Designing a minibinder against DNA-3-methyladenine glycosylase II

A tryptophan near the start of a helix, with a methionine and a phenylalanine following on the next turns, marks our site on DNA-3-methyladenine glycosylase II. This bacterial repair enzyme removes alkylated bases from DNA. Every structure and binding outcome here was predicted by computation, and none was measured.

The target had this sequence: MARCLLTRASIREAESHLANADAVMARLISDNGSCSLHLRRSDPFHALSCSIISQQLSAQAAATIKGRVALLAGDPLAPRAIMAVKDAKLREAGLSFAKIRYIKELAETVSRGALDFDALHGADDAAVLKTLTSVKGVGQWTAEMFMIFSLKRPDIVSLGDAGLQRAARQLYTARGLTPTLARRWSPYGSVASWHLWRHLDQPRSKNTATILPVKKGSKKA

The starting design, a minibinder of 63 residues, had this one: MSSSSSRRERILRFFLRFFRAAERLAEEYADDYGDPDSDDGSSPVSQLYFIAVIMLEDLLRRL

This is the structural model for those sequences.
Amino acid sequence: MARCLLTRASIREAESHLANADAVMARLISDNGSCSLHLRRSDPFHALSCSIISQQLSAQAAATIKGRVALLAGDPLAPRAIMAVKDAKLREAGLSFAKIRYIKELAETVSRGALDFDALHGADDAAVLKTLTSVKGVGQWTAEMFMIFSLKRPDIVSLGDAGLQRAARQLYTARGLTPTLARRWSPYGSVASWHLWRHLDQPRSKNTATILPVKKGSKKA
Amino acid sequence: MSSSSSRRERILRFFLRFFRAAERLAEEYADDYGDPDSDDGSSPVSQLYFIAVIMLEDLLRRL
């Protein structure tokens, strides 16, 4: 049950649950409008490969390198296509040797059926997370983002995500995002997370002073 | 009419402003969190950029 994909119907159920369980979520849902996670479409191999490419880079550098890799290996990236590109060409596109190794090992694993993204939908979240983090180059945060945005799993809350921590401190308590808070949202933690991230990307309001930098230049009235 | 082109320009400007704001916030969060570079291949800055791209894509779909 917790392994169901997010759909329009499950989003409606999720937001009803969240609004009843959490007054902050009720306000966020009213302000943000309905979560759109169910509308996302991505090829799983492409999505995970692009996450590896983007690691430790600015968004601009990542976009540039992804564009160059797409010229070499197609868009979306496919396992056979990327394995056929010479390492030297991927280096020229801007990929580190480590990232080339990680992406080609992932491609090989997918091609031989040792990692089957469709089969992951039948496993519980703990098993999926363990499988994803066994992939070199994929840590816990990257696996959690993939589970939310590509696999559309309904109950993923990344305690290590800086955006969620900031939003939780702004909207709940100075302690930020905790396992107790995440359990309040279960089994729809992914939808709660989306609303926290949606809040974070909005233009700052007059009330953002509580989350503004407290270093130099800040004025408290 | 030209509203679709104008909307794309506004979304691009929002994307660029969001990234700059996220970069400043990530620097401030790094002070709060201590070590911004983690063993999982992400940092506060890279996390915020990843999410910014996702949220921008969602905004583009609403057009």

The binder was modelled as two helices joined by a loop. Its second helix laid F50, I51, I54 and M55 along a largely hydrophobic surface that included the target's W141, M145, F149 and W197. Each trial was made from, and compared with, the best design up to that point, which I will call the working design.

The first trial was F19M/E57R. F19, in the binder's first helix, grazed target A59, while E57, in the second, formed a salt bridge with target R40. The variant ranked far worse and could not be placed on the target with confidence. Putting a positive charge opposite an arginine was the likely problem, although F19M may have contributed.

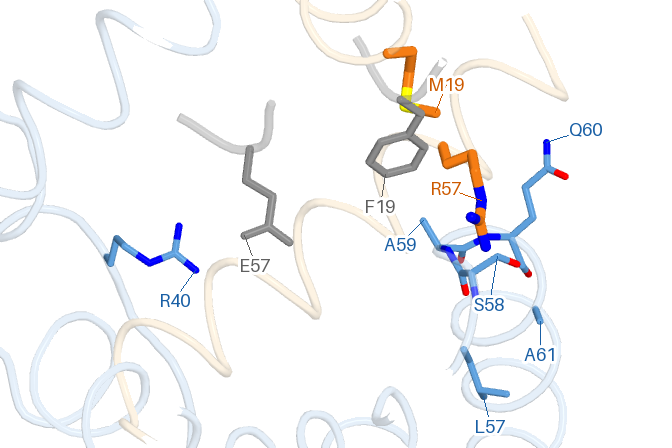
E57R and F19M near target R40 and A59, with old side chains in gray, new ones in orange and target residues in blue. In every panel, a dashed line is a polar contact in that particular model; the text goes by what most predictions agree on, which may be fewer bonds.

Next came G41T/S46Y. G41, in the binder's loop, lightly touched target Q55 and Q56, and S46, early in the second helix, just reached Q56. Computed binding went down sharply, and no reliable binding position emerged. The loop may have needed the flexibility of glycine, or tyrosine may have been too bulky.

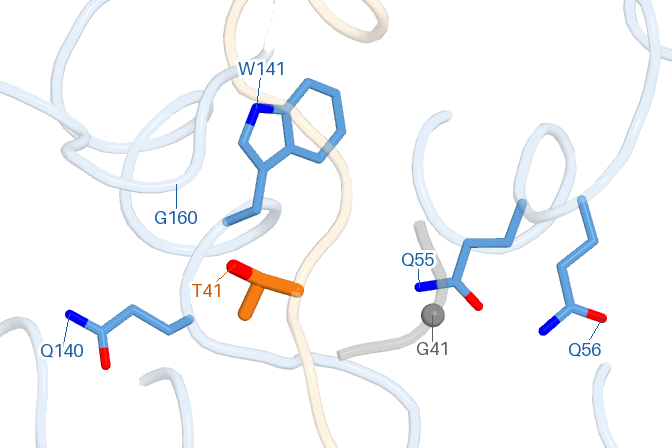
G41T, overlaid on the earlier complex, near target Q55, Q56 and W141.

In F18S/L59F, each helix had a mutation. F18 had been in slight contact with target L200, and L59 with target R198 and D201. Predicted affinity stayed about the same, so the pair was not kept. The binder shifted, S18 hydrogen-bonded to target D201, and F59 found no steady partner. The polar contact may have offset the small loss of packing.

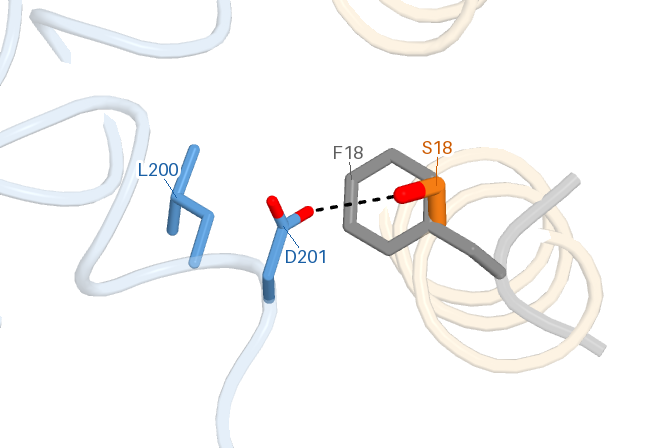
F18S beside target L200 and D201.

The fourth trial, Y29F, removed the hydroxyl from a loop tyrosine that only brushed target R169. The modelled interface deteriorated badly, leaving the binder's placement uncertain. So faint a contact did not explain so large an effect.

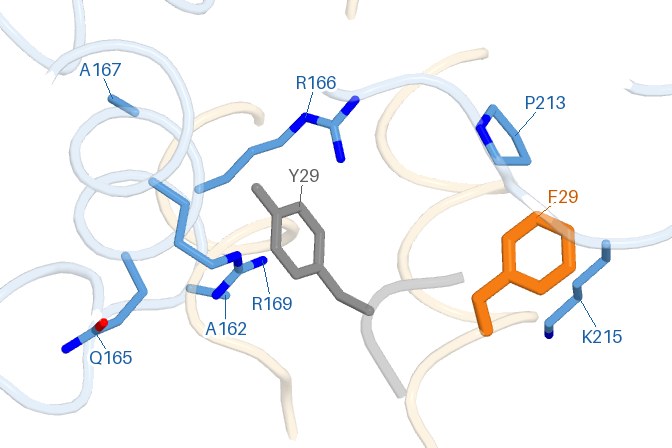
Y29F, overlaid on the earlier complex, near target R166 and R169.

Y29N then replaced the same tyrosine, at the edge of target R169, with a small amide. It ranked about level with the working design and was set aside. N29 had no lasting target contact, but the binder moved so that its R17, F18 and A21 met target D201, W197 and L200, respectively. Taken with the phenylalanine result, this suggested that polarity mattered more here than the ring.

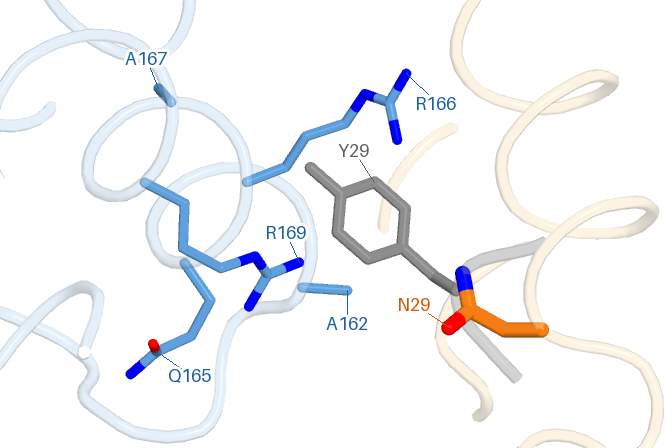
Y29N near target Q165, R166 and R169.

I51E/D58Q changed the second helix, where I51 rested against target F149 and W197, and D58 formed a salt bridge with target R40. Predicted affinity was far lower, with no dependable model of the complex. Burying a carboxylate among aromatic rings is costly, and a neutral amide cannot make a salt bridge, so either mutation could have been responsible.

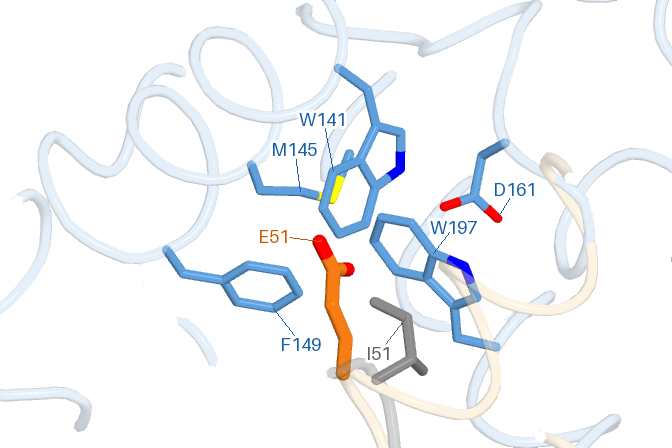
I51E, overlaid on the earlier complex, among target W141, M145, F149 and W197.

Y29H/D31Q altered the loop, where Y29 skimmed target R169 and D31 had no regular partner on the target. Computed binding was essentially unchanged, and the starting sequence remained the working design. Neither new residue held a target contact, though the binder shifted and its G41 backbone hydrogen-bonded to target Q56. Histidine fitted the idea that position 29 preferred a polar group.

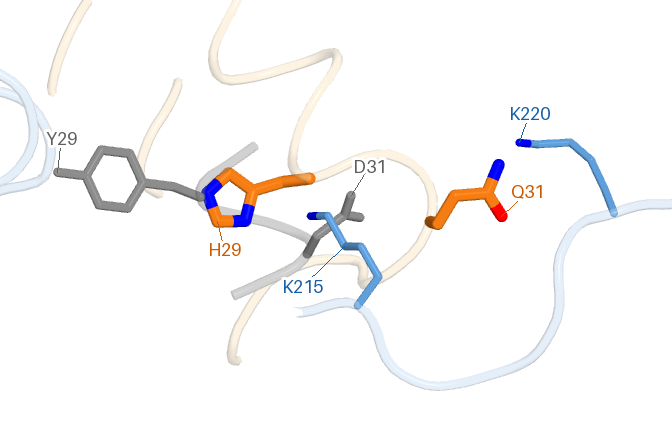
Y29H and D31Q, with the old binder overlaid on the new complex and target K215 and K220 drawn.

The eighth trial was F14W/I54M. F14, in the first helix, lay against target D201, and I54, in the second, against target R40 and F149. This variant ranked better and became the working design. With the binder repositioned, W14 packed against target R198 and Q202 and hydrogen-bonded to the R198 backbone. M54 kept the isoleucine's partners and added a hydrogen bond from its own backbone to R40. Elsewhere, binder F18 reached target W197 and binder R24 formed a salt bridge with target D201. Tryptophan offers a ring NH that phenylalanine lacks, and methionine bends where isoleucine cannot. Both could have helped, but neither was tested alone.

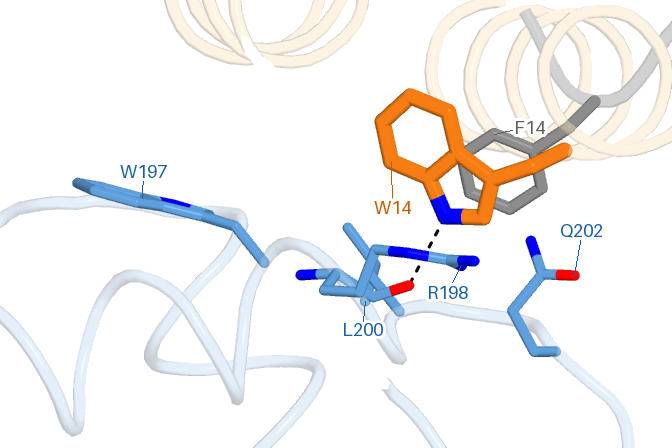
F14W, with the old binder overlaid on the new complex, near target W197, R198 and Q202.

S46V/L59E followed, both in the second helix. By now S46 sat against target Q56, and L59 against target W194 and R198. Computed binding dropped steeply. V46 lost touch with the target, and although E59 made a salt bridge with R198, the binder shifted and its W14 lost hold of R198 and Q202. The new charge pair may have come at the price of more useful packing, though the valine could also have hurt.

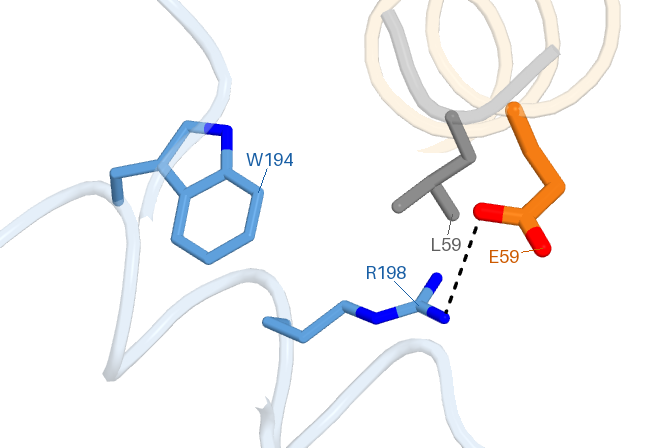
L59E beside target W194 and R198.

In S42A/Y49I, the loop serine had leaned on target W141, and the second-helix tyrosine on target S58 and A59. The result ranked far below the working design. A42 still met W141, but I49 reached only A59, and as the binder moved, its W14 lost the hydrogen bond to target R198. The broad tyrosine ring or the serine hydroxyl may have helped to set the binder's orientation.

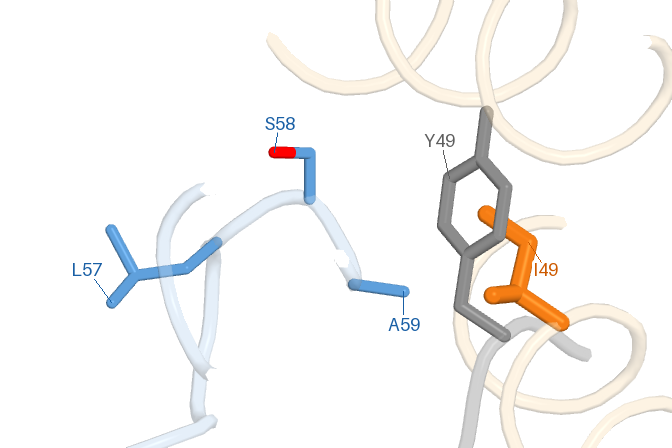
Y49I beside target L57, S58 and A59.

Q47N/R62Y changed opposite ends of the second helix. Q47 touched target W141 and hydrogen-bonded to the backbone of target G160 and A162, while R62 bonded to the backbone of target S34 and touched S36. Predicted affinity hardly moved, and the working design stayed. The shorter N47 kept W141 but lost the hydrogen bonds, and Y62 settled on target L39. Packing was both gained and lost elsewhere, so the effects may have cancelled.

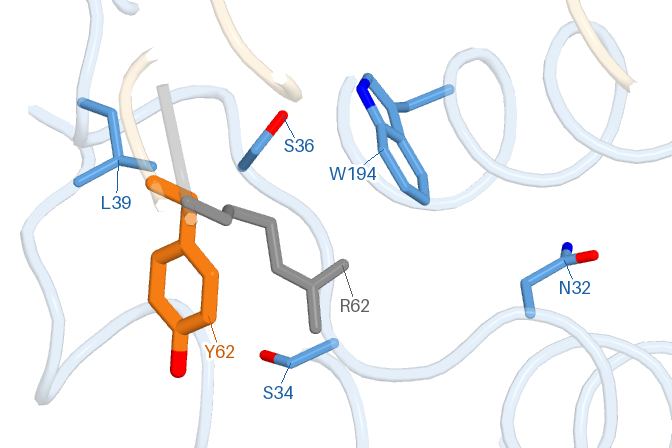
R62Y near target S34, S36 and L39.

The twelfth trial, L25M, replaced a first-helix leucine that only just reached target A162. The modelled interface improved, and the mutation was carried forward. M25 lay against target R166, and binder R62 gained a contact with target L39. The longer, unbranched methionine probably reached the hydrocarbon part of the arginine side chain more easily than leucine could.

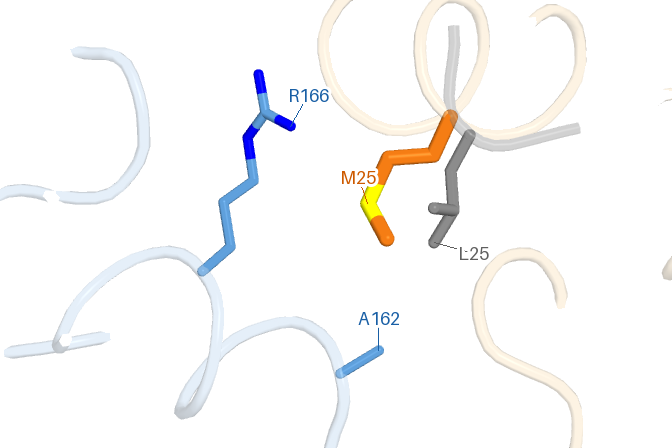
L25M beside target A162 and R166.

Y33D put an acid in place of a loop tyrosine that rested on target S58. Predicted affinity was lower, and the variant was dropped. D33 made no stable target contact. Binder D58 and R61 gained contacts, but packing was lost between binder F18, M54 and M55 and target W197, R40 and F149, respectively. Those losses may have outweighed the gains.

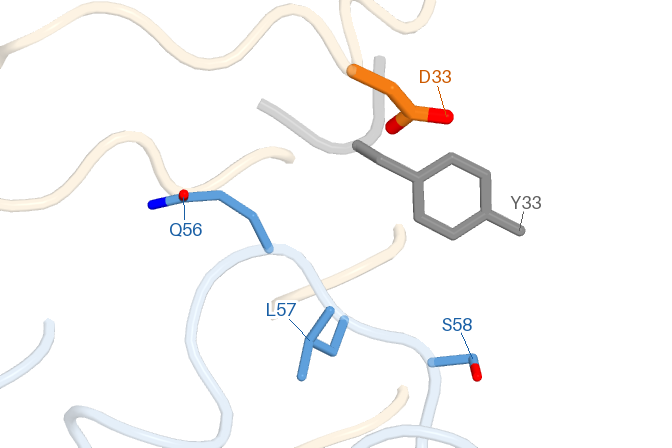
Y33D near target Q56, L57 and S58.

I51V trimmed a second-helix residue nestled among target W141, M145, F149 and W197. The ranking was much the same, and isoleucine was retained. V51 touched only W197, so this patch apparently tolerated a slightly smaller hydrophobic side chain.

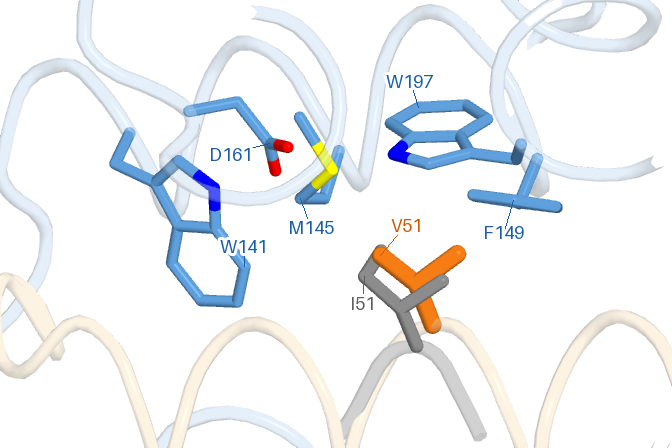
I51V among target W141, M145, F149 and W197.

F19Y/A21N added polar groups to the first helix, where F19 grazed target A59 and A21 sat against target D201. Computed binding went down. Y19 packed against A59 and N21 hydrogen-bonded to the backbone of target L200, but binder W14 lost its contacts with target R198, and binder F18 left target W197. The new interactions were probably worth less than those they displaced.

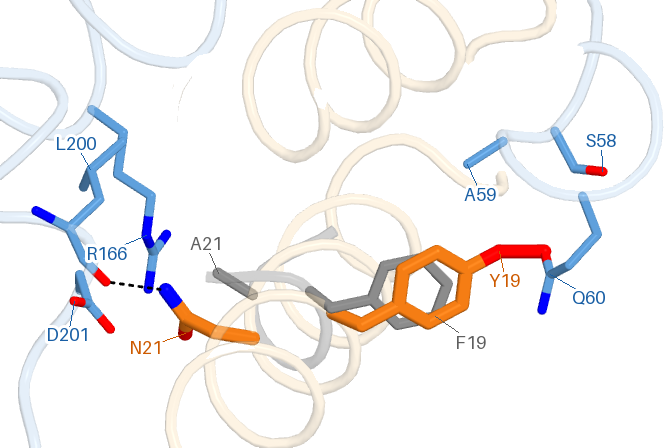
A21N and F19Y near target A59, L200 and D201.

D39P changed a loop aspartate in light contact with target G137, V138 and G139. It ranked far worse, and no convincing bound arrangement was found. Proline restricts the backbone and removes its NH, which may have distorted the loop beside binder D40. Losing the charge could also have mattered.

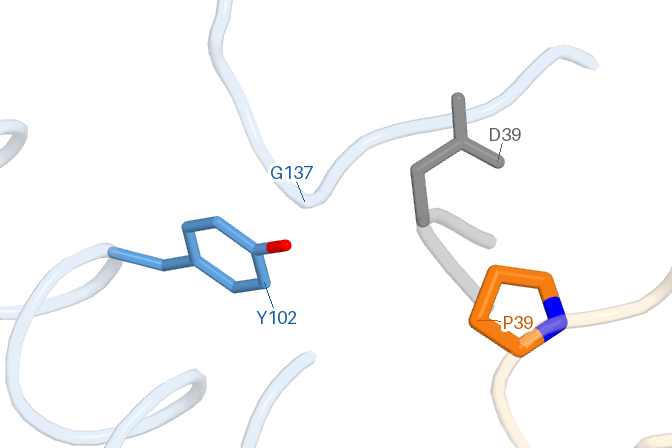
D39P, overlaid on the earlier complex, near target Y102 and G137.

In F18M/Y33D, the first-helix phenylalanine had packed against target W197 and L200, and the loop tyrosine against target S58. Predicted affinity was higher, and both mutations entered the working design. M18 kept only L200, and D33 again had no steady partner. Binder R17 gained a hydrogen bond to the backbone of target L200, despite approaching the like-charged R198, and binder D40 gained one to the backbone of target W141. Because Y33D alone had ranked worse on the same background, the gain pointed to F18M, on its own or in concert with D33. The flexible methionine may have let its neighbours settle more favorably.

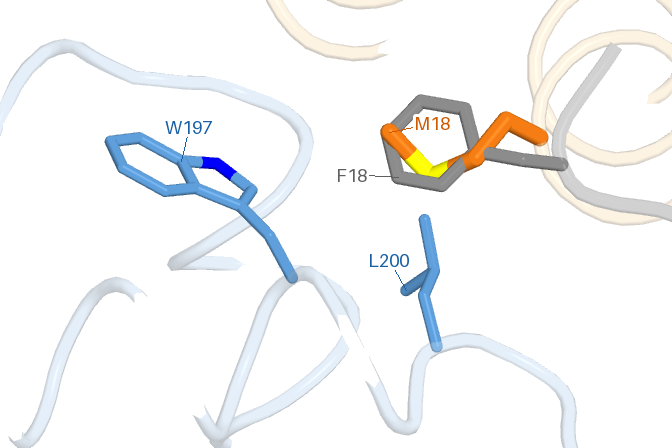
F18M beside target W197 and L200.

That design was the best overall. It carried F14W/F18M/L25M/Y33D/I54M, ranked far better than the start, and had a confidently predicted interface.

Its sequence was: MSSSSSRRERILRWFLRMFRAAERMAEEYADDDGDPDSDDGSSPVSQLYFIAVMMLEDLLRRL

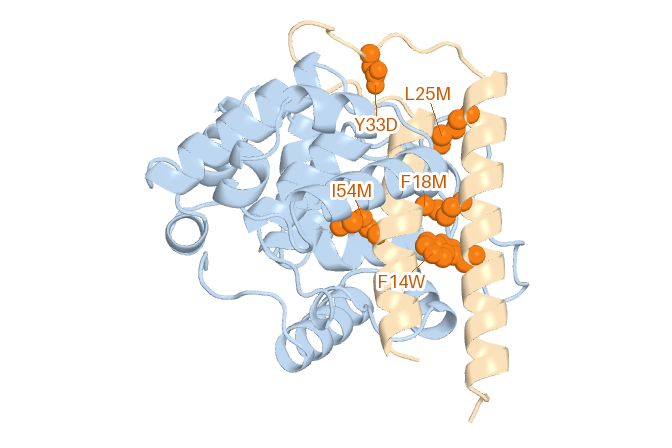
The whole final complex, with the target in pale blue, the binder in pale orange and the side chains that differ from the start as orange spheres.

So what did this target want from a binder? The predictions favored a hydrophobic face on the second helix, with F50, I51, M54, M55 and L59 covering target W141, M145, F149, W194 and W197. Around that face, the binder's acidic E57 and D58 paired with target R40, its Y49 rested on target S58, and its D40, Q47 and R62 hydrogen-bonded to the target's backbone. On the first helix, they favored flexible methionines at 18 and 25, against target L200 and R166. They also favored a tryptophan at 14 bonding to the target backbone at W197 and R198, although it arrived together with M54.

The predictions argued against proline at binder position 39 and phenylalanine at 29, where polar side chains were tolerated. Less certainly, because these mutations came in pairs, they argued against acids at 51 or 59, a reversed or missing charge opposite target R40, and replacing G41, S46 or Y49 in the binder. Above all, they favored keeping the hydrophobic face intact while adding packing and backbone hydrogen bonds around its rim.